An antibody Fv against 40S ribosomal protein S12

The site on 40S ribosomal protein S12 from Protostomia posed a problem of mixed chemistry. It offered two adjacent arginines, an acidic loop, several glutamines and a few hydrophobic side chains, so an antibody Fv had to accommodate both signs of charge while finding surface to pack against. Nothing here was measured: the structures were computed, and every statement about binding was inferred from them.

Target sequence: MSDTEDNVPSANDEGVSDINKALQQVLKTARAHDGLAKGLHEAAKALDRREAQLCVLADNCDEPAYKKLVQALCSEHQIPLIKVDNNKKLGEWAGLSKLDNMGKARKVVGCSCVVIKDYGEETQELDVLQEYIKALGNAA

Starting Fv: VH: QVQLVQSGAEVKKPGSSVKVSCKASGGSFSPNSRSISWVRQAPGQGLEWMGGINLMSGLTNYAQKFQGRVTITADESTSTAYMELSSLRSEDTAVYYCARSINIYILAVWGQGTTVTVSS VL: DIQMTQSPSSVSTSVGDRVTITCRASQDISEFVAWYQQKPGKAPKLLIYDADKLESGVPSRFSGSGSGTDFTLTISTLQPEDFATYYCQQGYTLPLTFGGGTKVDIK

Predicted starting complex, target first:
Amino acid sequence: MSDTEDNVPSANDEGVSDINKALQQVLKTARAHDGLAKGLHEAAKALDRREAQLCVLADNCDEPAYKKLVQALCSEHQIPLIKVDNNKKLGEWAGLSKLDNMGKARKVVGCSCVVIKDYGEETQELDVLQEYIKALGNAA
Amino acid sequence: QVQLVQSGAEVKKPGSSVKVSCKASGGSFSPNSRSISWVRQAPGQGLEWMGGINLMSGLTNYAQKFQGRVTITADESTSTAYMELSSLRSEDTAVYYCARSINIYILAVWGQGTTVTVSS
Amino acid sequence: DIQMTQSPSSVSTSVGDRVTITCRASQDISEFVAWYQQKPGKAPKLLIYDADKLESGVPSRFSGSGSGTDFTLTISTLQPEDFATYYCQQGYTLPLTFGGGTKVDIK
């Protein structure tokens, strides 16, 4: 009996328990509605203008003054802040990569901060993300 | 369109508590409508913000005047927010409004108001 | 807390008139002012946010202006349905605070 058949995992919104998968989908949906501010400078502007719904900040940001400013603005305006560990992945999730003719990323641009201004759509992934954010708030 | 429907009028004695509910109905909320505030209005007076809750984080903020007497909560399973005010006094007689907003600073959608009368 | 001083407290006017309501903040609040309309027995309704941005569904006869400490709501051509009380609100910092209101009555 052949064991070469791939188990194709079924896509299932209810099976999205990984917070990174939920965040990735939420960012994708917001991007489709032009609802992202990408980069530390644009994120700080959106926060200062009261436009932010959620802020995502990479832990490996190498601009500590801007990182501190973004954190302070989130605190001031009570904007939820999610930290991720890798600015290259955040850039990819925010749509800052180009694909070649084979559908593979040709150039990945790192992004240390993304603000969501408009979630775009109500989704199950947004509900998952909300529960995660609430758990972080309780730990504070 | 989403509507906010509040619980009915209440008559209370001084020293008691009141809990007012605010239920979202009439369809899906905007994905960006993630804060609930409570505002009251005494008879013949202006508007007074009491506090609010960020539904995304569950965090609350209260005006200093009400700190220690007001509790704002939300139950997403029923799409209902609550405001409880304790140690009622006659000057707490007012119409109490809930309002849902896209950020904590702008009160875009308002409930119909709940009259609370505190009398001895 | 930021105090919002609203004037006049009332105005008697006629359909078709231009009505101007002002609001002064106790400190610089940038453009973070909202304006609300309230009719007797009803909840407030958002008209203007960020000083000059018109809320969806609000007639264009309503406009707002100002920044810093001085703000204005203007009704260019008053309609019968515009007789109400109007409130400004600062959204610069918590707690949110409102002006004392301006009652617009028929002359």

Residues are numbered sequentially along each chain, without an antibody numbering scheme. In the starting model, heavy-chain P31, N32 and R34 met the target's acidic loop, from D118 to E122. Heavy-chain M56 lay against target Y119, L126 and Q130, while heavy-chain N103 and Y105 and light-chain F32 and Y92 gathered around target R50. Each step was made on the parent sequence, meaning the best design up to that point.

Step 1. Heavy-chain M56R + N103D: predicted binding deteriorated sharply versus the parent sequence. M56 had packed on target Y119, L126 and Q130, and N103 had hydrogen-bonded to the backbone of target R50. The variant could not be placed with confidence, so its contacts were unknown. Arginine may have been too polar for the methionine's patch, and aspartate cannot donate a hydrogen bond as asparagine can, but the two effects could not be separated. Both swaps were dropped.

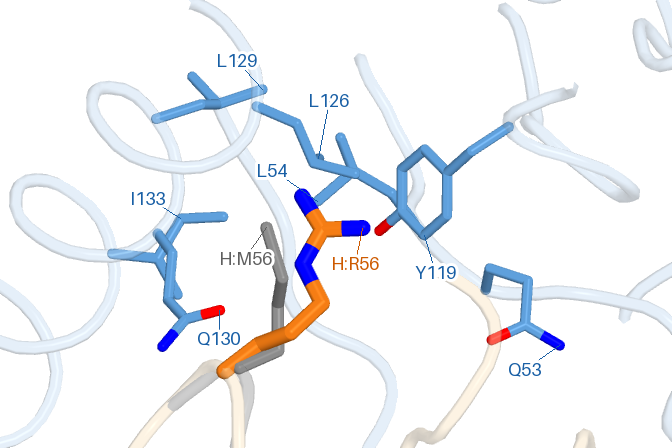
Heavy-chain M56R laid onto the parent's pose near target Y119, L126 and Q130, with the old side chain gray, the new one orange and target residues blue. Only one of the repeated predictions is pictured each time, with dashes for its possible hydrogen bonds; the text counts only contacts that most of the models share.

Step 2. Heavy-chain N54D was predicted to impair binding severely. In CDR-H2, N54 had formed a hydrogen bond with the backbone of target Q78, and the variant had no reliable pose. Aspartate is almost the same shape as asparagine, so the likely cause was the added negative charge or the loss of the amide donor. N54 stayed.

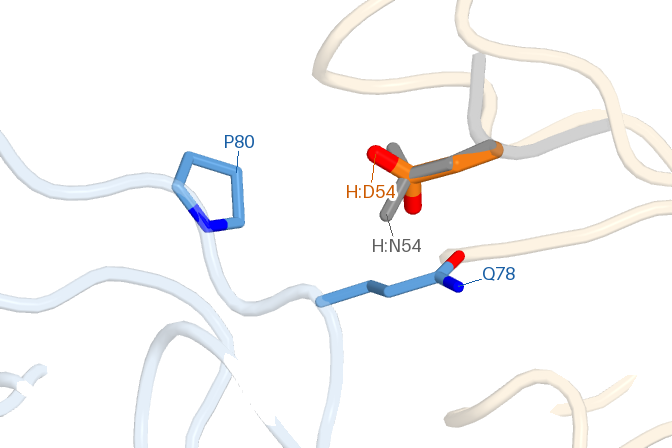
Heavy-chain N54D beside target Q78 and P80.

Step 3. The modelled interface for light-chain F32L was worse than that of the parent sequence. The phenylalanine in CDR-L1 had packed on both target R49 and R50, whereas leucine reached only R50. The hydrogen bonds from heavy-chain N103 to the target R50 backbone and from heavy-chain Y105 to target H77 also disappeared, though heavy-chain R34 gained a salt bridge with target D127. An aromatic face suits arginine's flat, charged end, and leucine probably offered too little in its place. The swap was not kept.

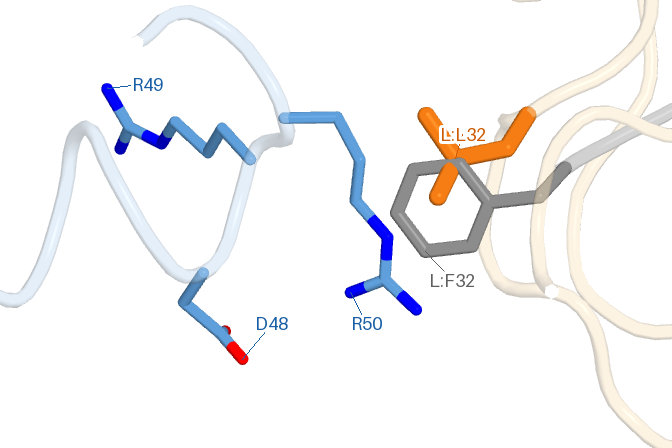
Light-chain F32L beside target D48, R49 and R50.

Step 4. Heavy-chain N54Q + S57T: computed binding improved over the parent sequence. Q54 hydrogen-bonded to target Q78, where the asparagine had bonded to that residue's backbone. S57 had only grazed target P80, I133 and K134, but T57 packed on P80. Light-chain G91 also gained a backbone hydrogen bond to target R50. Keeping a neutral amide and adding a methyl group beside a proline ring were both plausible benefits, although neither was tested alone. Both swaps entered the parent sequence.

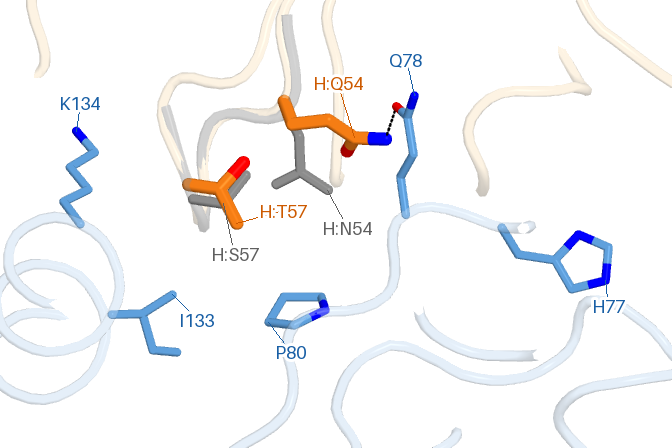
Heavy-chain N54Q + S57T near target H77, Q78, P80, I133 and K134.

Step 5. Heavy-chain L55Y + light-chain F32M probably impaired binding greatly, according to the prediction. L55 had hydrogen-bonded to target Q130 through its backbone, and F32 had rested on target R50. No dependable pose emerged for the variant. Tyrosine's bulk may have displaced CDR-H2, or methionine may have been a poor substitute for the ring. Neither swap was retained.

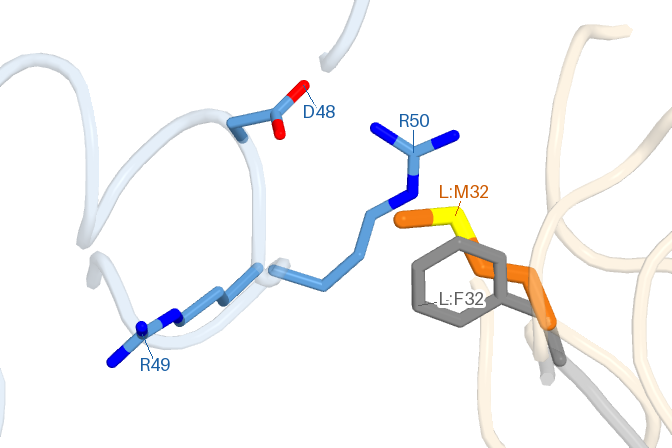
Light-chain F32M beside target D48, R49 and R50.

Step 6. The predicted interface for heavy-chain Y105N + light-chain F32Q was much worse than that of the parent sequence. Y105, in CDR-H3, had packed on target R50 and H77 and hydrogen-bonded to H77, while F32 also lay against R50. The variant's position on the target was uncertain. Replacing both rings with small amides presumably stripped away much of the packing around that arginine, and the pair was discarded.

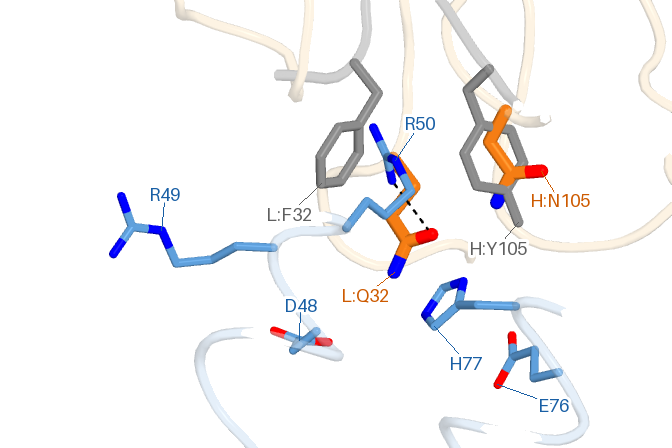
Heavy-chain Y105N + light-chain F32Q near target R49, R50, E76 and H77.

Step 7. Heavy-chain I102K: modelled binding improved over the parent sequence. This CDR-H3 residue made the same backbone hydrogen bond to target Q53 before and after. Elsewhere, heavy-chain R34 recovered its salt bridge with target E122 and its packing on L126, while hydrogen bonds from heavy-chain S28 to target E122 and heavy-chain L55 to target Q130 were lost. A positive charge may have suited this acidic target, but the lysine's own contacts did not explain the gain. K102 was carried forward.

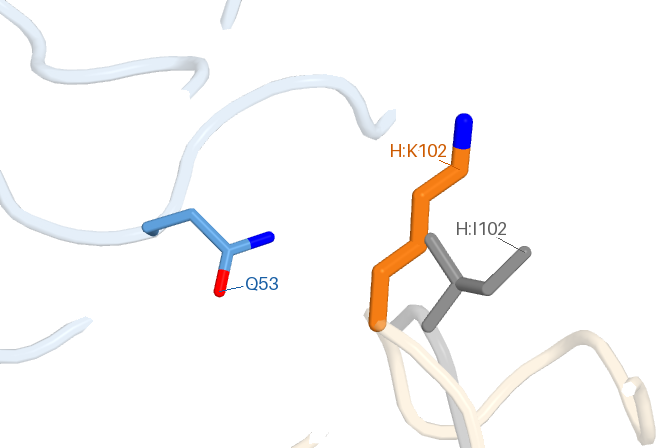
Heavy-chain I102K beside target Q53.

Step 8. Heavy-chain P31L was expected to impair binding. The proline in CDR-H1 had packed on target Y119, E121 and E122, and leucine kept these and added G120. However, heavy-chain R34 lost its hydrogen bond to target Q130, while heavy-chain L55 regained its backbone bond to that residue. Touching more of the target was evidently not enough, perhaps because proline's rigidity had helped shape the loop carrying R34. P31 remained.

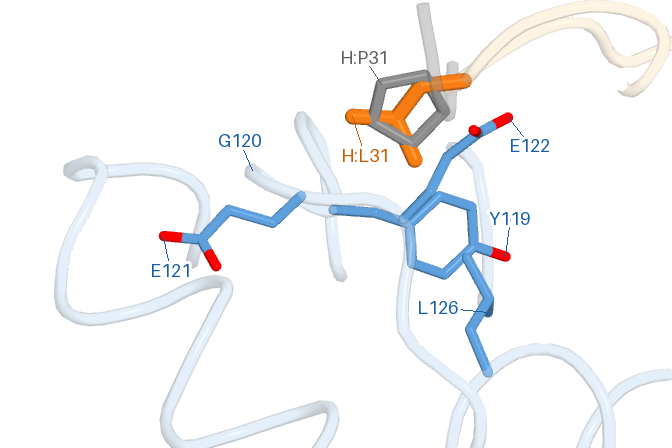
Heavy-chain P31L against target Y119, G120, E121 and E122.

Step 9. The computed interface for light-chain Y92K was poorer than that of the parent sequence. The backbone hydrogen bond from this CDR-L3 position to target R50 survived, but the lysine brought a positive charge close to that arginine. Light-chain F32 also lost its packing on target R49. Repulsion was the likeliest explanation, showing that a side chain can matter even where the listed bond belongs to the backbone. The tyrosine was kept.

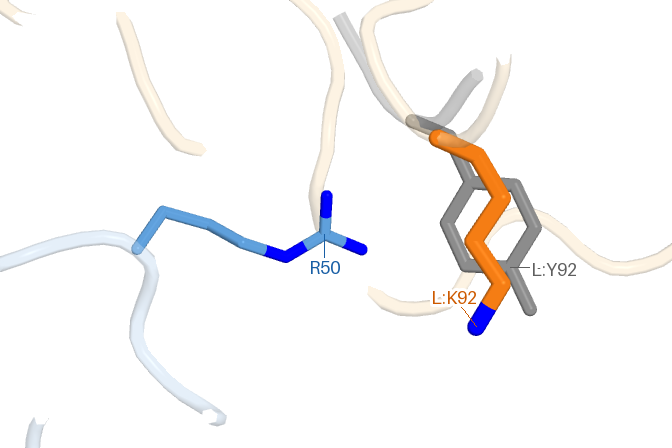
Light-chain Y92K beside target R50.

Step 10. Light-chain F32L, now alongside heavy-chain Q54, T57 and K102: predicted binding deteriorated steeply versus the parent sequence. Leucine again held target R50 and let go of R49. Heavy-chain P31 lost target Y119, and heavy-chain R34 lost both its E122 salt bridge and its L126 packing. New hydrogen bonds, from heavy-chain S28, N32 and R34 to target E122, Q53 and H77 respectively, did not compensate. Removing one light-chain ring seemed to unsettle the heavy-chain contacts too, and the swap was rejected.

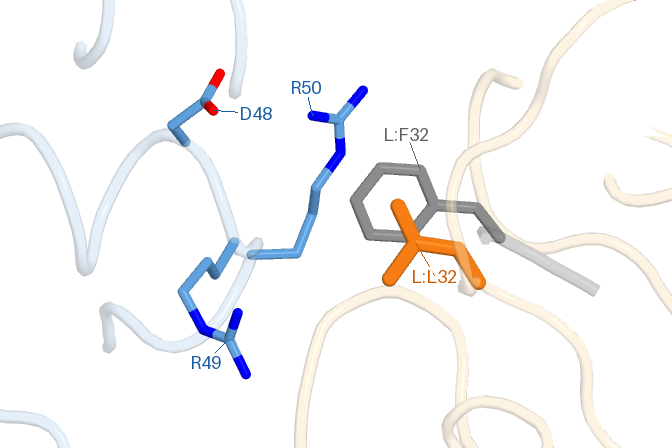
Light-chain F32L near target D48, R49 and R50.

Step 11. Heavy-chain P31E + Y105L was predicted to weaken binding drastically. P31 had lain against target Y119, E121 and E122, and Y105 had engaged target R50 and H77. The variant yielded no trustworthy pose. A glutamate beside two target glutamates would be expected to repel them, and leucine lacks both the ring and the hydroxyl of tyrosine. Either swap could have been responsible, and both were dropped.

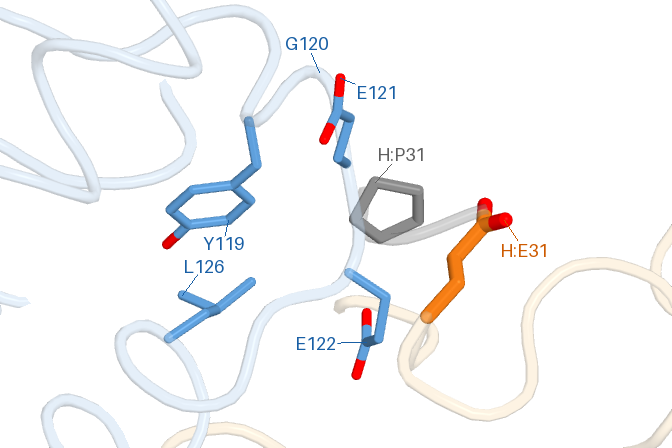
Heavy-chain P31E laid onto the parent's pose near target Y119, G120, E121 and E122.

Step 12. The modelled interface for heavy-chain K102R + Y105S fell far below that of the parent sequence. K102 had bonded through its backbone to target Q53, and Y105 had supplied packing and a hydrogen bond at target R50 and H77. The variant could not be positioned reliably. Since arginine preserved the charge whereas serine removed the entire ring, Y105S was the likelier cause, though this step alone could not establish that. The parent sequence stood.

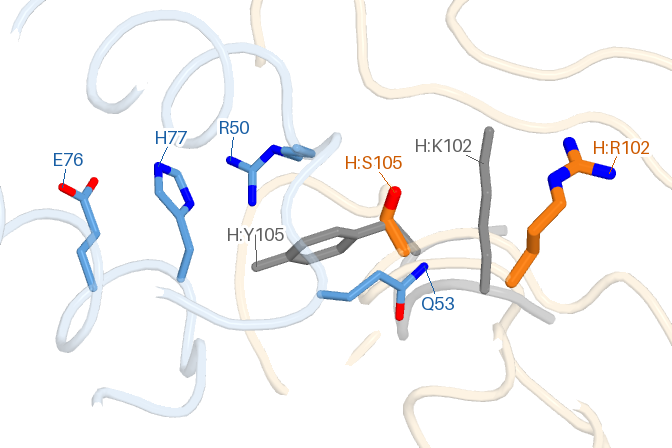
Heavy-chain K102R + Y105S near target R50, Q53, E76 and H77.

Step 13. Heavy-chain N61S + light-chain F32L: computed binding deteriorated heavily versus the parent sequence. N61 had hydrogen-bonded to target Q78, which the shorter serine hardly reached. L32 lost target R49, and heavy-chain P31 and R34 gave up the same contacts as in step 10. Because F32L alone had already caused a large predicted loss on this parent, the cost of N61S remained unclear. Neither swap was adopted.

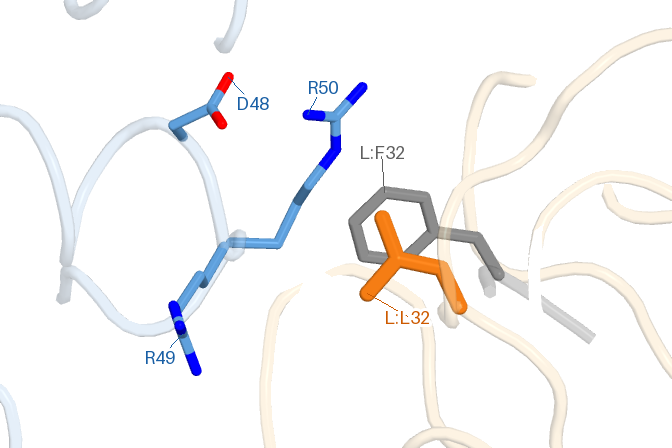
Light-chain F32L shown with target D48, R49 and R50.

Step 14. Heavy-chain K102R + light-chain F32W probably improved binding, as modelled. R102 kept the backbone hydrogen bond to target Q53 and added a bond to the backbone of target K117. W32 packed on target R49 and R50, as phenylalanine had. Arginine's extra donors and tryptophan's broader face could each have helped, and neither was isolated. The result did show that R102 could be accommodated, adding to the suspicion on Y105S in step 12. Both swaps were kept.

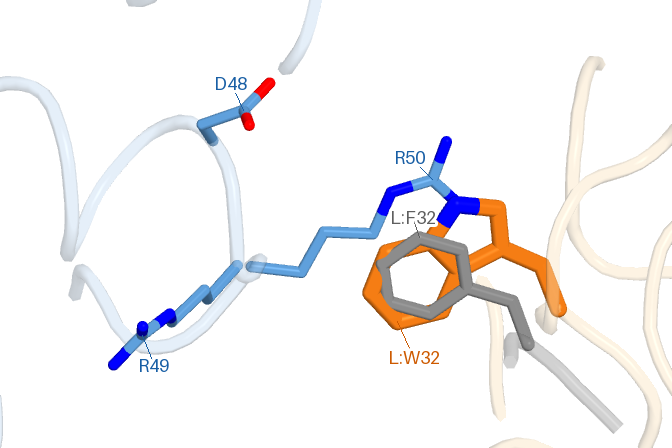
Light-chain F32W beside target D48, R49 and R50.

The best design came from step 14 and differed from the start by heavy-chain N54Q + S57T + I102R and light-chain F32W. Its predicted binding was far better than that of the starting Fv, and its interface was modelled with confidence.

Final Fv: VH: QVQLVQSGAEVKKPGSSVKVSCKASGGSFSPNSRSISWVRQAPGQGLEWMGGIQLMTGLTNYAQKFQGRVTITADESTSTAYMELSSLRSEDTAVYYCARSRNIYILAVWGQGTTVTVSS VL: DIQMTQSPSSVSTSVGDRVTITCRASQDISEWVAWYQQKPGKAPKLLIYDADKLESGVPSRFSGSGSGTDFTLTISTLQPEDFATYYCQQGYTLPLTFGGGTKVDIK

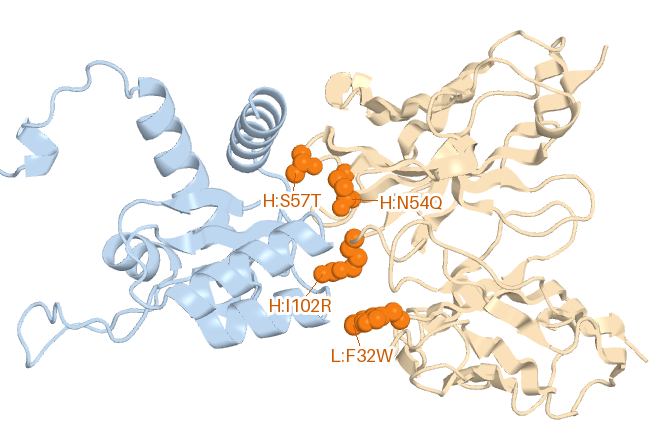
The whole final complex, with the target pale blue, the binder pale orange and the side chains that differ from the start as orange spheres.

The predictions favored aromatic packing around target R49 and R50, with phenylalanine or tryptophan at light-chain 32 and tyrosine at heavy-chain 105. Every variant lacking either ring fared worse, though Y105 was only ever changed with another residue. Heavy-chain N103 and light-chain G91 and Y92 added hydrogen bonds to R50. Near target Q53, the models preferred a long, basic side chain at heavy-chain 102.

Along the target's acidic loop and the following helix, the favored arrangement kept heavy-chain P31 for packing, N32 for hydrogen bonds, R34 for the E122 salt bridge and M56 against Y119 and L126. Near target Q78 and P80, it used neutral polar residues, heavy-chain Q54, T57 and N61, although Q54's own bond was absent from the final model. The clearest things to avoid were leucine at light-chain 32 or heavy-chain 31, aspartate at heavy-chain 54, and a positive charge at light-chain 92 beside target R50.